# A nanobody against a bacterial DUF3024 domain-containing protein

Target, a bacterial DUF3024 domain-containing protein: MPPDVRDQVKLVCKVVGNRVTLSECRPYYNDPSSWSEMPIAQFEYSASAKVWSLYAYDRNDKRKSYSKGPLEQLIQEVDKDATGIFWG

Starting nanobody, numbered sequentially along its chain: QVQLQESGGGLVQPGGSLRLSCAASGSLSGHLIVGWYRQVPGKERELVATILSLGRTSFADSARGRFTISRGNAKNTVYLQMNNLKPEDTAVYYCWSILLSEGILQTWGQGTQVTVSS

Predicted structure:
């Protein structure tokens, strides 16, 4: 099976205040004109603390604290996904 | 603060190819995601393709298999290679990004017209 067939999802970001949520969107099996949205990761900036926080999501799409620190480190944590929590 | 400038649009015959460029006025290193949307008059903008900061990509169904997206970080530019173009691909194409720094900045470019003549 070609890997690109398995990766045919849309990746989107939604910005609300100081939070940006990265999500995967997939068409519904029974209604392909409708799209499900599954949150993958959220980045949140605290202006008062001048720190970024990274959140992950559990199997029930509940947000969980994952890490905080320099932005570049957090982006790499999502990409490397050492625990498998972001991309499975 | 950051500006995105699209280029590479134009008139092309069906089956042809175009390469769109989105040049950022600053470094791409803080851009979590860069993407291309397109808009036909009277319709909403629709997502075409995205690329994350470390290279993961995604495509709308209409683009999959025909378009590719890449980052030239040294040139602060994202490219959309469009092959096998169809009249249905006629639209204004907008570059879009989310920049993370001391806050979150969502930015749109001004758009570049792509016209595929039937």
């Amino acid at each position: 099976m070609p890997p690109d067939v398995r990766d045919q999802v849309k990746l989107v970001c939604k910005v609300v205040g100081n939070r940006v949520t990265l999500s995967e969107c997939r068409p519904y099996y029974n209604d392909p004109s409708s799209w499900s949205e599954m949150p993958i990761a959220q980045f949140e900036y605290s202006a008062s603390a001048k720190v970024w926080s990274l959140y992950a999501y559990d199997r029930n799409d509940k947000r969980k604290s994952y890490s905080k620190g320099p932005l570049e480190q957090l982006i790499q944590e999502v990409d490397k996904d050492a625990t498998g929590i972001f991309w499975g | 603060q950051v500006q995105l400038q699209e280029s590479g649009g134009g008139l092309v015959q069906p089956g042809g190819s175009l390469r769109l460029s989105c040049a950022a006025s600053g470094s791409l290193s803080g851009h979590l995601i860069v993407g291309w949307y397109r808009q036909v008059p009277g319709k909403e903008r629709e997502l075409v393709a995205t690329i994350l900061s470390l290279g993961r990509t995604s495509f709308a169904d209409s683009a999959r298999g025909r378009f590719t997206i890449s980052r030239g970080n040294a040139k602060n530019t994202v490219y959309l290679q469009m092959n096998n173009l169809k009249p249905e691909d006629t639209a204004v194409y907008y570059c879009w990004s989310i920049l993370l720094s001391e806050g979150i900045l969502q930015t749109w470019g001004q758009g570049t017209q792509v016209t595929v003549s039937s």

All structures and outcomes here come from model predictions, and none has been measured.

## CDR2 and CDR3

What does S58G do in the binder's CDR2?

Prediction: The substitution is computed to be favorable. Ser58 rests against target Lys10 and Leu11 and hydrogen-bonds to the Leu11 backbone, whereas glycine only grazes Val9 and Leu11. However, binder Phe59 gains a backbone hydrogen bond with target Val9, and binder Ile98 reaches target Val20. Removing the side chain may let the two backbones approach. This variant becomes the reference.

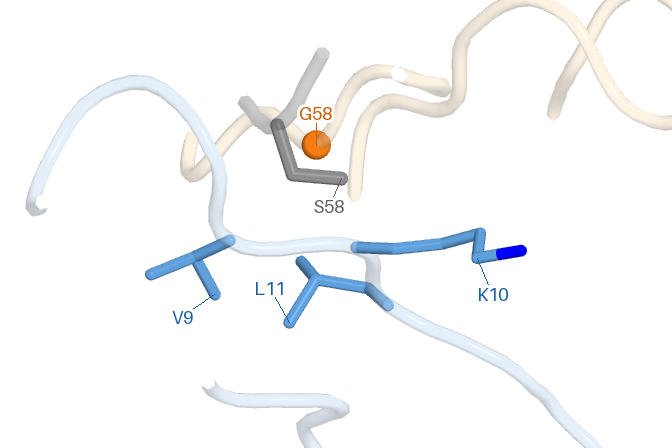
S58G beside target Val9, Lys10 and Leu11, with the old side chain gray, the new one orange and target residues blue. These views use one predicted model apiece and draw its polar contacts as dashes; a bond that most other predictions lack is treated as absent in the text.

How does T50G/S101V, spanning CDR2 and CDR3, compare?

Prediction: Predicted affinity is lower, so the reference stays. Glycine gives up Thr50's light touch on target Leu11, and valine loses Ser101's backbone hydrogen bond to target Trp52. Binder Ile98 also leaves target Cys13 and Val20. Branched valine may distort the loop, though either substitution could be responsible.

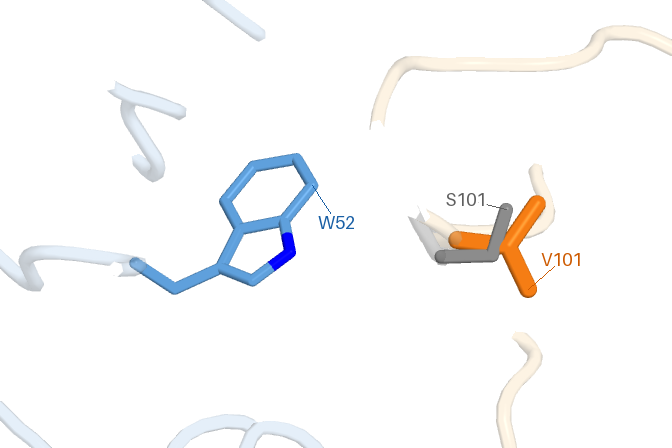
S101V near target Trp52.

What follows from S53V in CDR2?

Prediction: It is expected to help, and is carried forward. Ser53 hardly meets Ile75 on a target helix, while valine packs against it, plausibly because a nonpolar side chain suits isoleucine better than a hydroxyl does. Binder Leu54 also gains Ile75, Ile98 gains target Val15, and Thr50 hydrogen-bonds to the backbone of target Leu11.

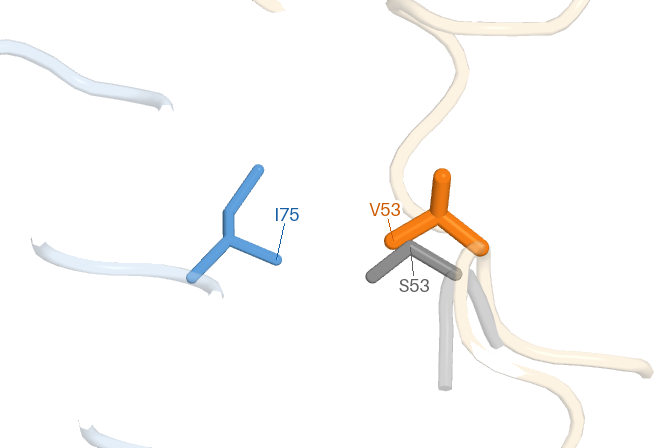
S53V beside target Ile75.

What happens when S101D/G103E adds acidic residues to CDR3?

Prediction: The pair is computed to be unfavorable and is dropped. Asp101 keeps the backbone bond to target Trp52, but Glu103 loses glycine's faint contact with target Tyr45 and Trp52. Binder Phe59 even gains a backbone bond with target Lys10, so the contacts explain little. Added charge beside binder Glu102, or lost glycine flexibility, could be the cost.

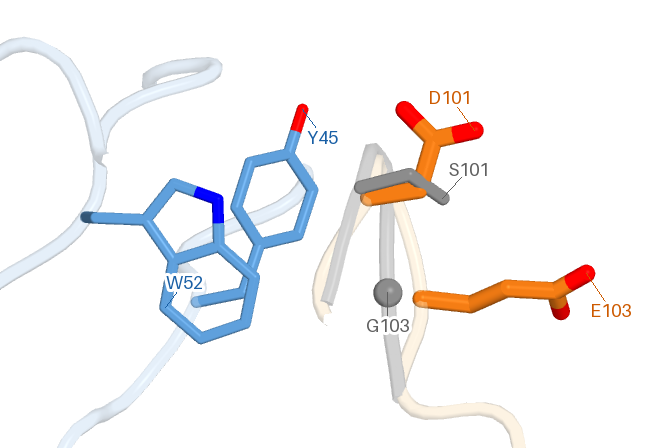
S101D/G103E near target Tyr45 and Trp52.

## Nonpolar positions in the CDRs

What is the effect of L100S in CDR3?

Prediction: Predicted affinity is far lower, and the reference stands. Leu100 nestles among target Val20, Phe43, Trp52 and Leu71; with serine, the model cannot place the binder reliably. A small polar side chain presumably leaves this hydrophobic pocket unfilled. As the only substitution, it marks Leu100 as a likely anchor.

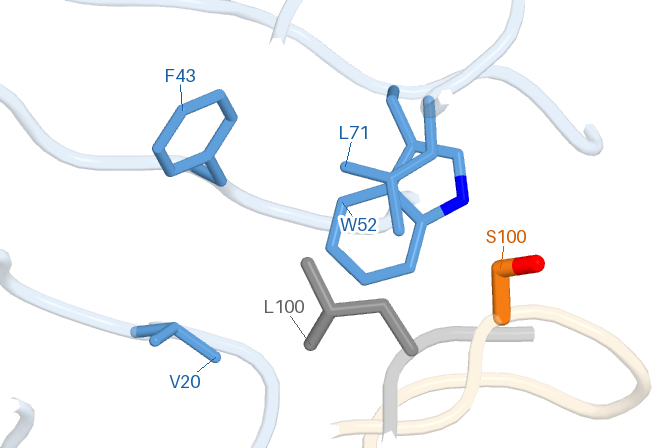
L100S among target Val20, Phe43, Trp52 and Leu71.

How does I33R fare in CDR1?

Prediction: It is expected to hurt badly and is not kept. Arginine touches target Cys13 as isoleucine does, and binder Gln106 gains target Val15. Yet binder framework Leu47 leaves target Lys10, and the hydrogen bonds from binder Thr50 and Phe59 to target Leu11 and Val9 disappear. A long, charged side chain may push the binder off this strand.

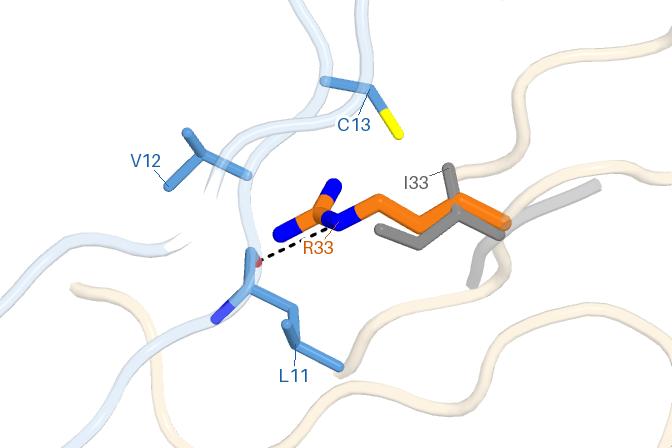
I33R beside target Leu11, Val12 and Cys13.

What comes of V53I/L100P, in CDR2 and CDR3?

Prediction: The variant is computed to be strongly unfavorable and is set aside. In the reference, Val53 meets target Ile75 and Leu100 fills the pocket by target Phe43 and Trp52; now no dependable complex emerges. Proline is shorter than leucine and constrains the backbone, making it the likelier cause, but Ile53 is never tested alone.

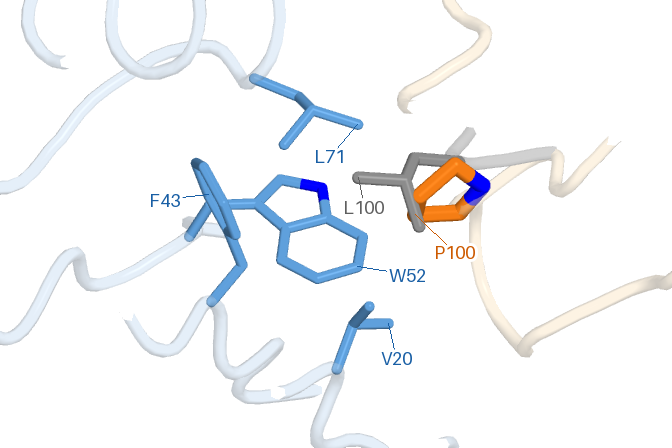
L100P with target Val20, Phe43, Trp52 and Leu71.

And G58N/I104A, in the same two loops?

Prediction: Predicted affinity falls steeply, leaving the reference unchanged. Ile104 spreads across target Val15, Asn18, Arg19, Val20 and Trp52, a surface alanine is too small to cover. Asparagine meanwhile adds bulk where Gly58 skims target Val9 and Leu11. Either could explain why the binding arrangement becomes uncertain.

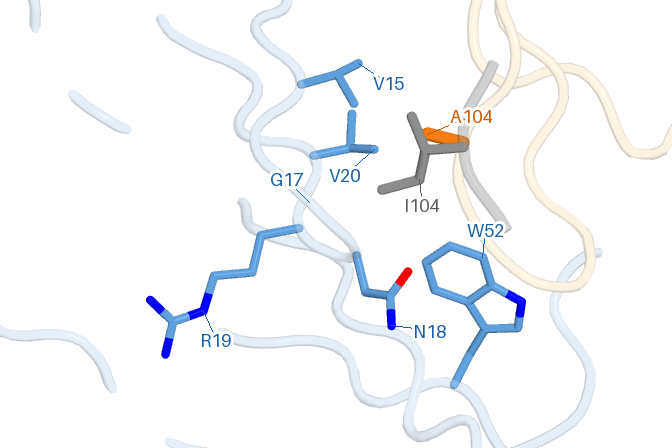
I104A near target Val15, Asn18, Arg19, Val20 and Trp52.

Where does I33L/G58W, in CDR1 and CDR2, leave the design?

Prediction: This combination is expected to hurt and is discarded. Leu33 adds target Val12 to the Cys13 contact, and Trp58 lies against target Gln8, Val9 and Lys10. However, binder Leu47 loses target Lys10, and binder Thr50 and Phe59 lose their bonds to the target backbone. The new packing seems a poor trade. I33R causes the same losses, so tryptophan cannot simply be blamed.

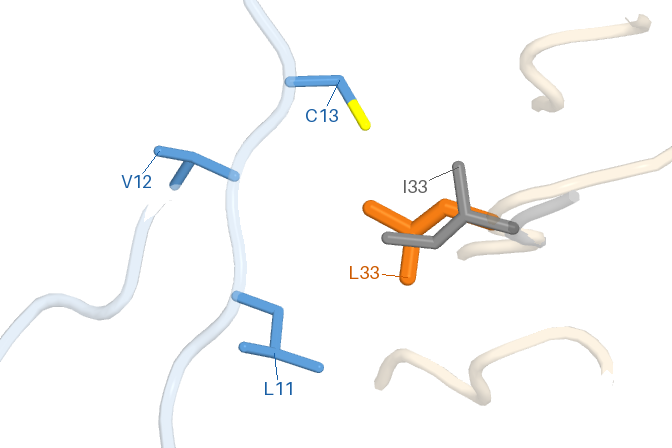
I33L beside target Leu11, Val12 and Cys13.

## The target's sheet and helix

What does L32F/T50D bring to CDR1 and CDR2?

Prediction: Predicted affinity is higher, making this the reference. Leu32 contacts target Val20 and Phe43; phenylalanine keeps Phe43 and trades Val20 for Cys13 and Ile75. Asp50 touches target Leu11 without threonine's hydrogen bond to its backbone. An aromatic ring spanning the nonpolar surface between sheet and helix is a plausible benefit, although neither substitution is isolated.

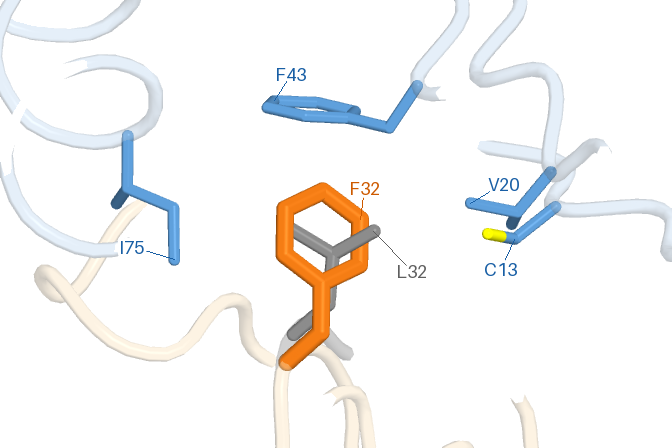
L32F among target Cys13, Val20, Phe43 and Ile75.

What about S101G in CDR3?

Prediction: The computed effect is roughly neutral, and Ser101 stays. Glycine makes the same hydrogen bond to target Trp52. That bond uses the binder's backbone, which may be why the serine side chain seems dispensable.

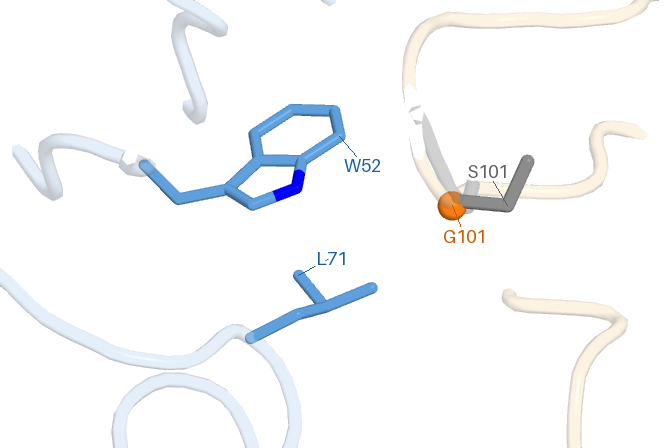
S101G near target Trp52 and Leu71.

How does the design respond to L54V/I104L, in CDR2 and CDR3?

Prediction: The pair is computed to be unfavorable and is not adopted. Val54 retains target Asp79 but loses leucine's contacts with Ile75 and Gln76. Leu104 keeps most of isoleucine's partners but misses target Trp52, and binder Trp96 leaves target Cys13. Reach and branching appear to matter even among similar side chains, though the cost cannot be apportioned.

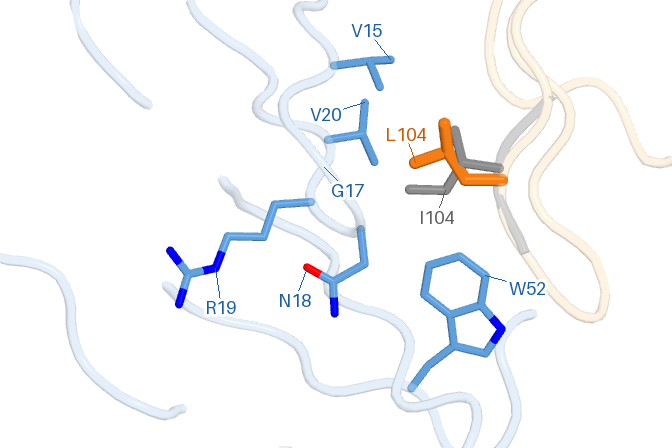
I104L near target Val15, Asn18, Arg19, Val20 and Trp52.

What results when L54R/L105E places charges in those loops?

Prediction: The variant is expected to help and replaces the reference. Arg54 gives up leucine's contact with target Gln76, keeps Ile75 and forms a salt bridge with Asp79. Arginine suits this helix, offering a nonpolar stem and a positive tip. Binder position 105 has no stable target contact before or after, so the salt bridge is the likelier explanation, though it is not tested separately.

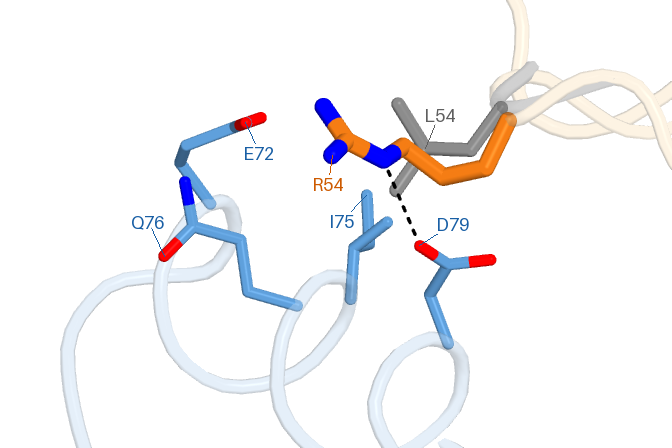
L54R beside target Glu72, Ile75, Gln76 and Asp79.

## The pocket and the strand around target Leu11

What does G58I/L100F do in CDR2 and CDR3?

Prediction: Predicted affinity drops sharply, so the reference is retained. The model finds no trustworthy placement for the binder. Isoleucine may crowd target Val9 and Leu11 where glycine fits, or phenylalanine may overfill Leu100's pocket by target Phe43 and Trp52. The pairing leaves both possibilities open.

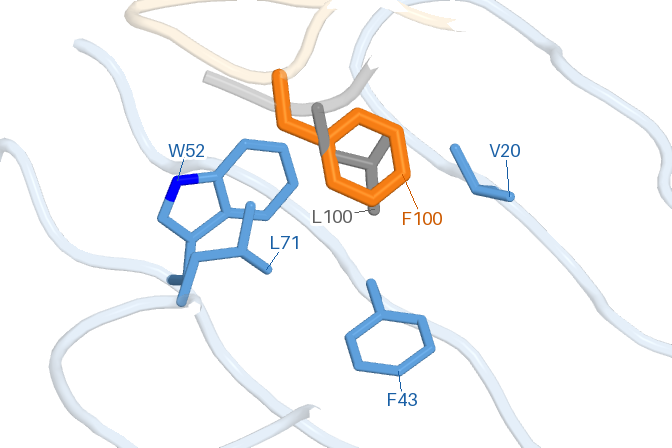
L100F among target Val20, Phe43, Trp52 and Leu71.

How does CDR1 respond to F32R/I33K?

Prediction: These substitutions are computed to be highly unfavorable and are left behind. Phe32 covers target Cys13, Phe43 and Ile75, and Ile33 also meets Cys13; the variant has no convincing bound position. Burying positive charges on this nonpolar patch is probably costly, consistent with I33R.

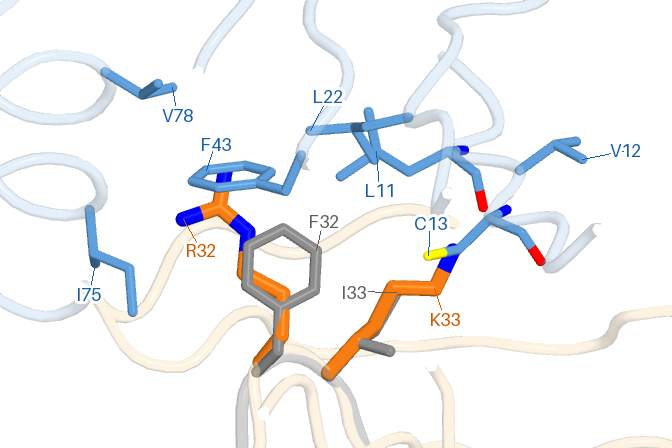
F32R/I33K laid onto the reference's pose, near target Leu11, Cys13, Phe43 and Ile75.

What is the outcome of F59R/S101V, in CDR2 and CDR3?

Prediction: It is expected to hurt considerably, and the reference holds. Arg59 preserves phenylalanine's backbone bond with target Val9, but Val101 again loses the bond to target Trp52. Binder Ala60 gains target Lys10, while framework Arg64 leaves target Gln8. Both Val101 variants fare worse, which casts suspicion on valine without clearing arginine.

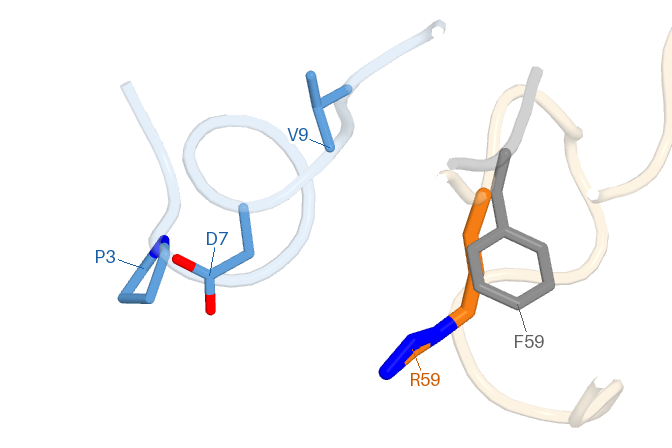
F59R near target Pro3, Asp7 and Val9.

How does D50S/F59L compare within CDR2?

Prediction: Predicted affinity is about the same, so neither substitution is kept. Asp50 only brushes target Leu11 in this reference, whereas serine hydrogen-bonds to its backbone. Leu59 keeps the backbone bond with target Val9 and adds one with Lys10. Binder Ala60 gains target Lys10, but Ile98 loses target Cys13, so gains and losses may cancel.

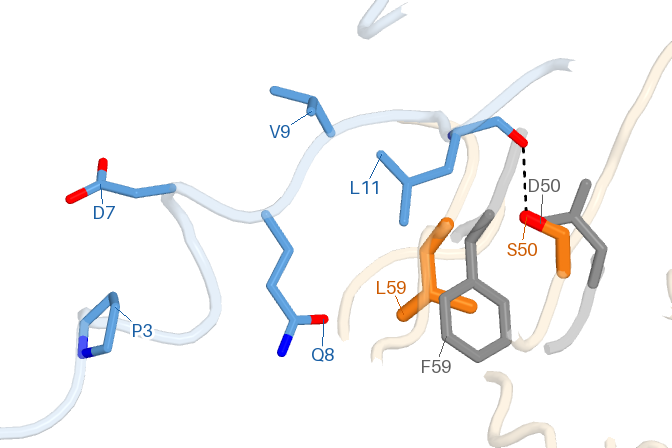
D50S/F59L near target Asp7, Gln8, Val9 and Leu11.

## The whole interface

The best design carries L32F/T50D/S53V/L54R/S58G/L105E. It is computed to be far more favorable than the start, with a confidently predicted interface.

Its sequence is: QVQLQESGGGLVQPGGSLRLSCAASGSLSGHFIVGWYRQVPGKERELVADILVRGRTGFADSARGRFTISRGNAKNTVYLQMNNLKPEDTAVYYCWSILLSEGIEQTWGQGTQVTVSS

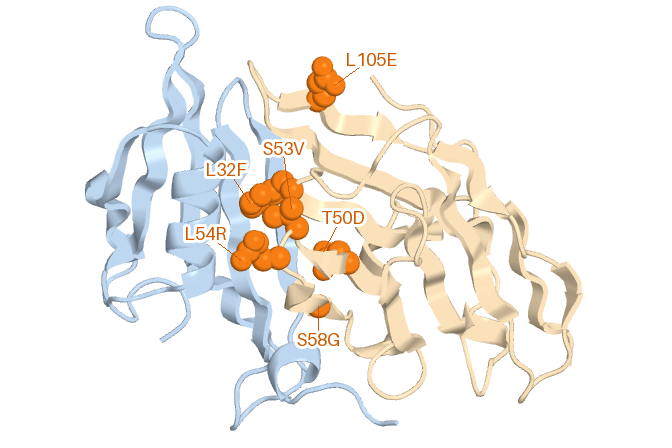
The final complex, with the target pale blue, the binder pale orange and side chains that differ from the start as orange spheres.

The predictions favor a hydrophobic center. Binder Leu100 fills the pocket of target Val20, Phe43, Trp52 and Leu71, and Ile104 covers the surface beside it. Binder Phe32, Ile33, Trp96 and Ile98 gather around target Cys13, while Leu52 and Arg56 lie against target Leu11 and Trp87, although only positions 32 and 33 among these are varied.

At the edges, the predictions favor small, nonpolar Val53 against target Ile75 and long, positive Arg54 toward target Asp79. They also favor glycine at binder position 58, with the backbone of residue 59 bonded to target Val9. Binder position 101 accepts serine or glycine, each keeping the backbone bond to target Trp52.

The clearest features to avoid are a small polar residue at binder position 100 and a long positive one at 33. With less certainty, because they come paired with other substitutions, the predictions also disfavor other replacements for Leu100 or Ile104, positive charge at 32, bulk at 58 and valine at 101.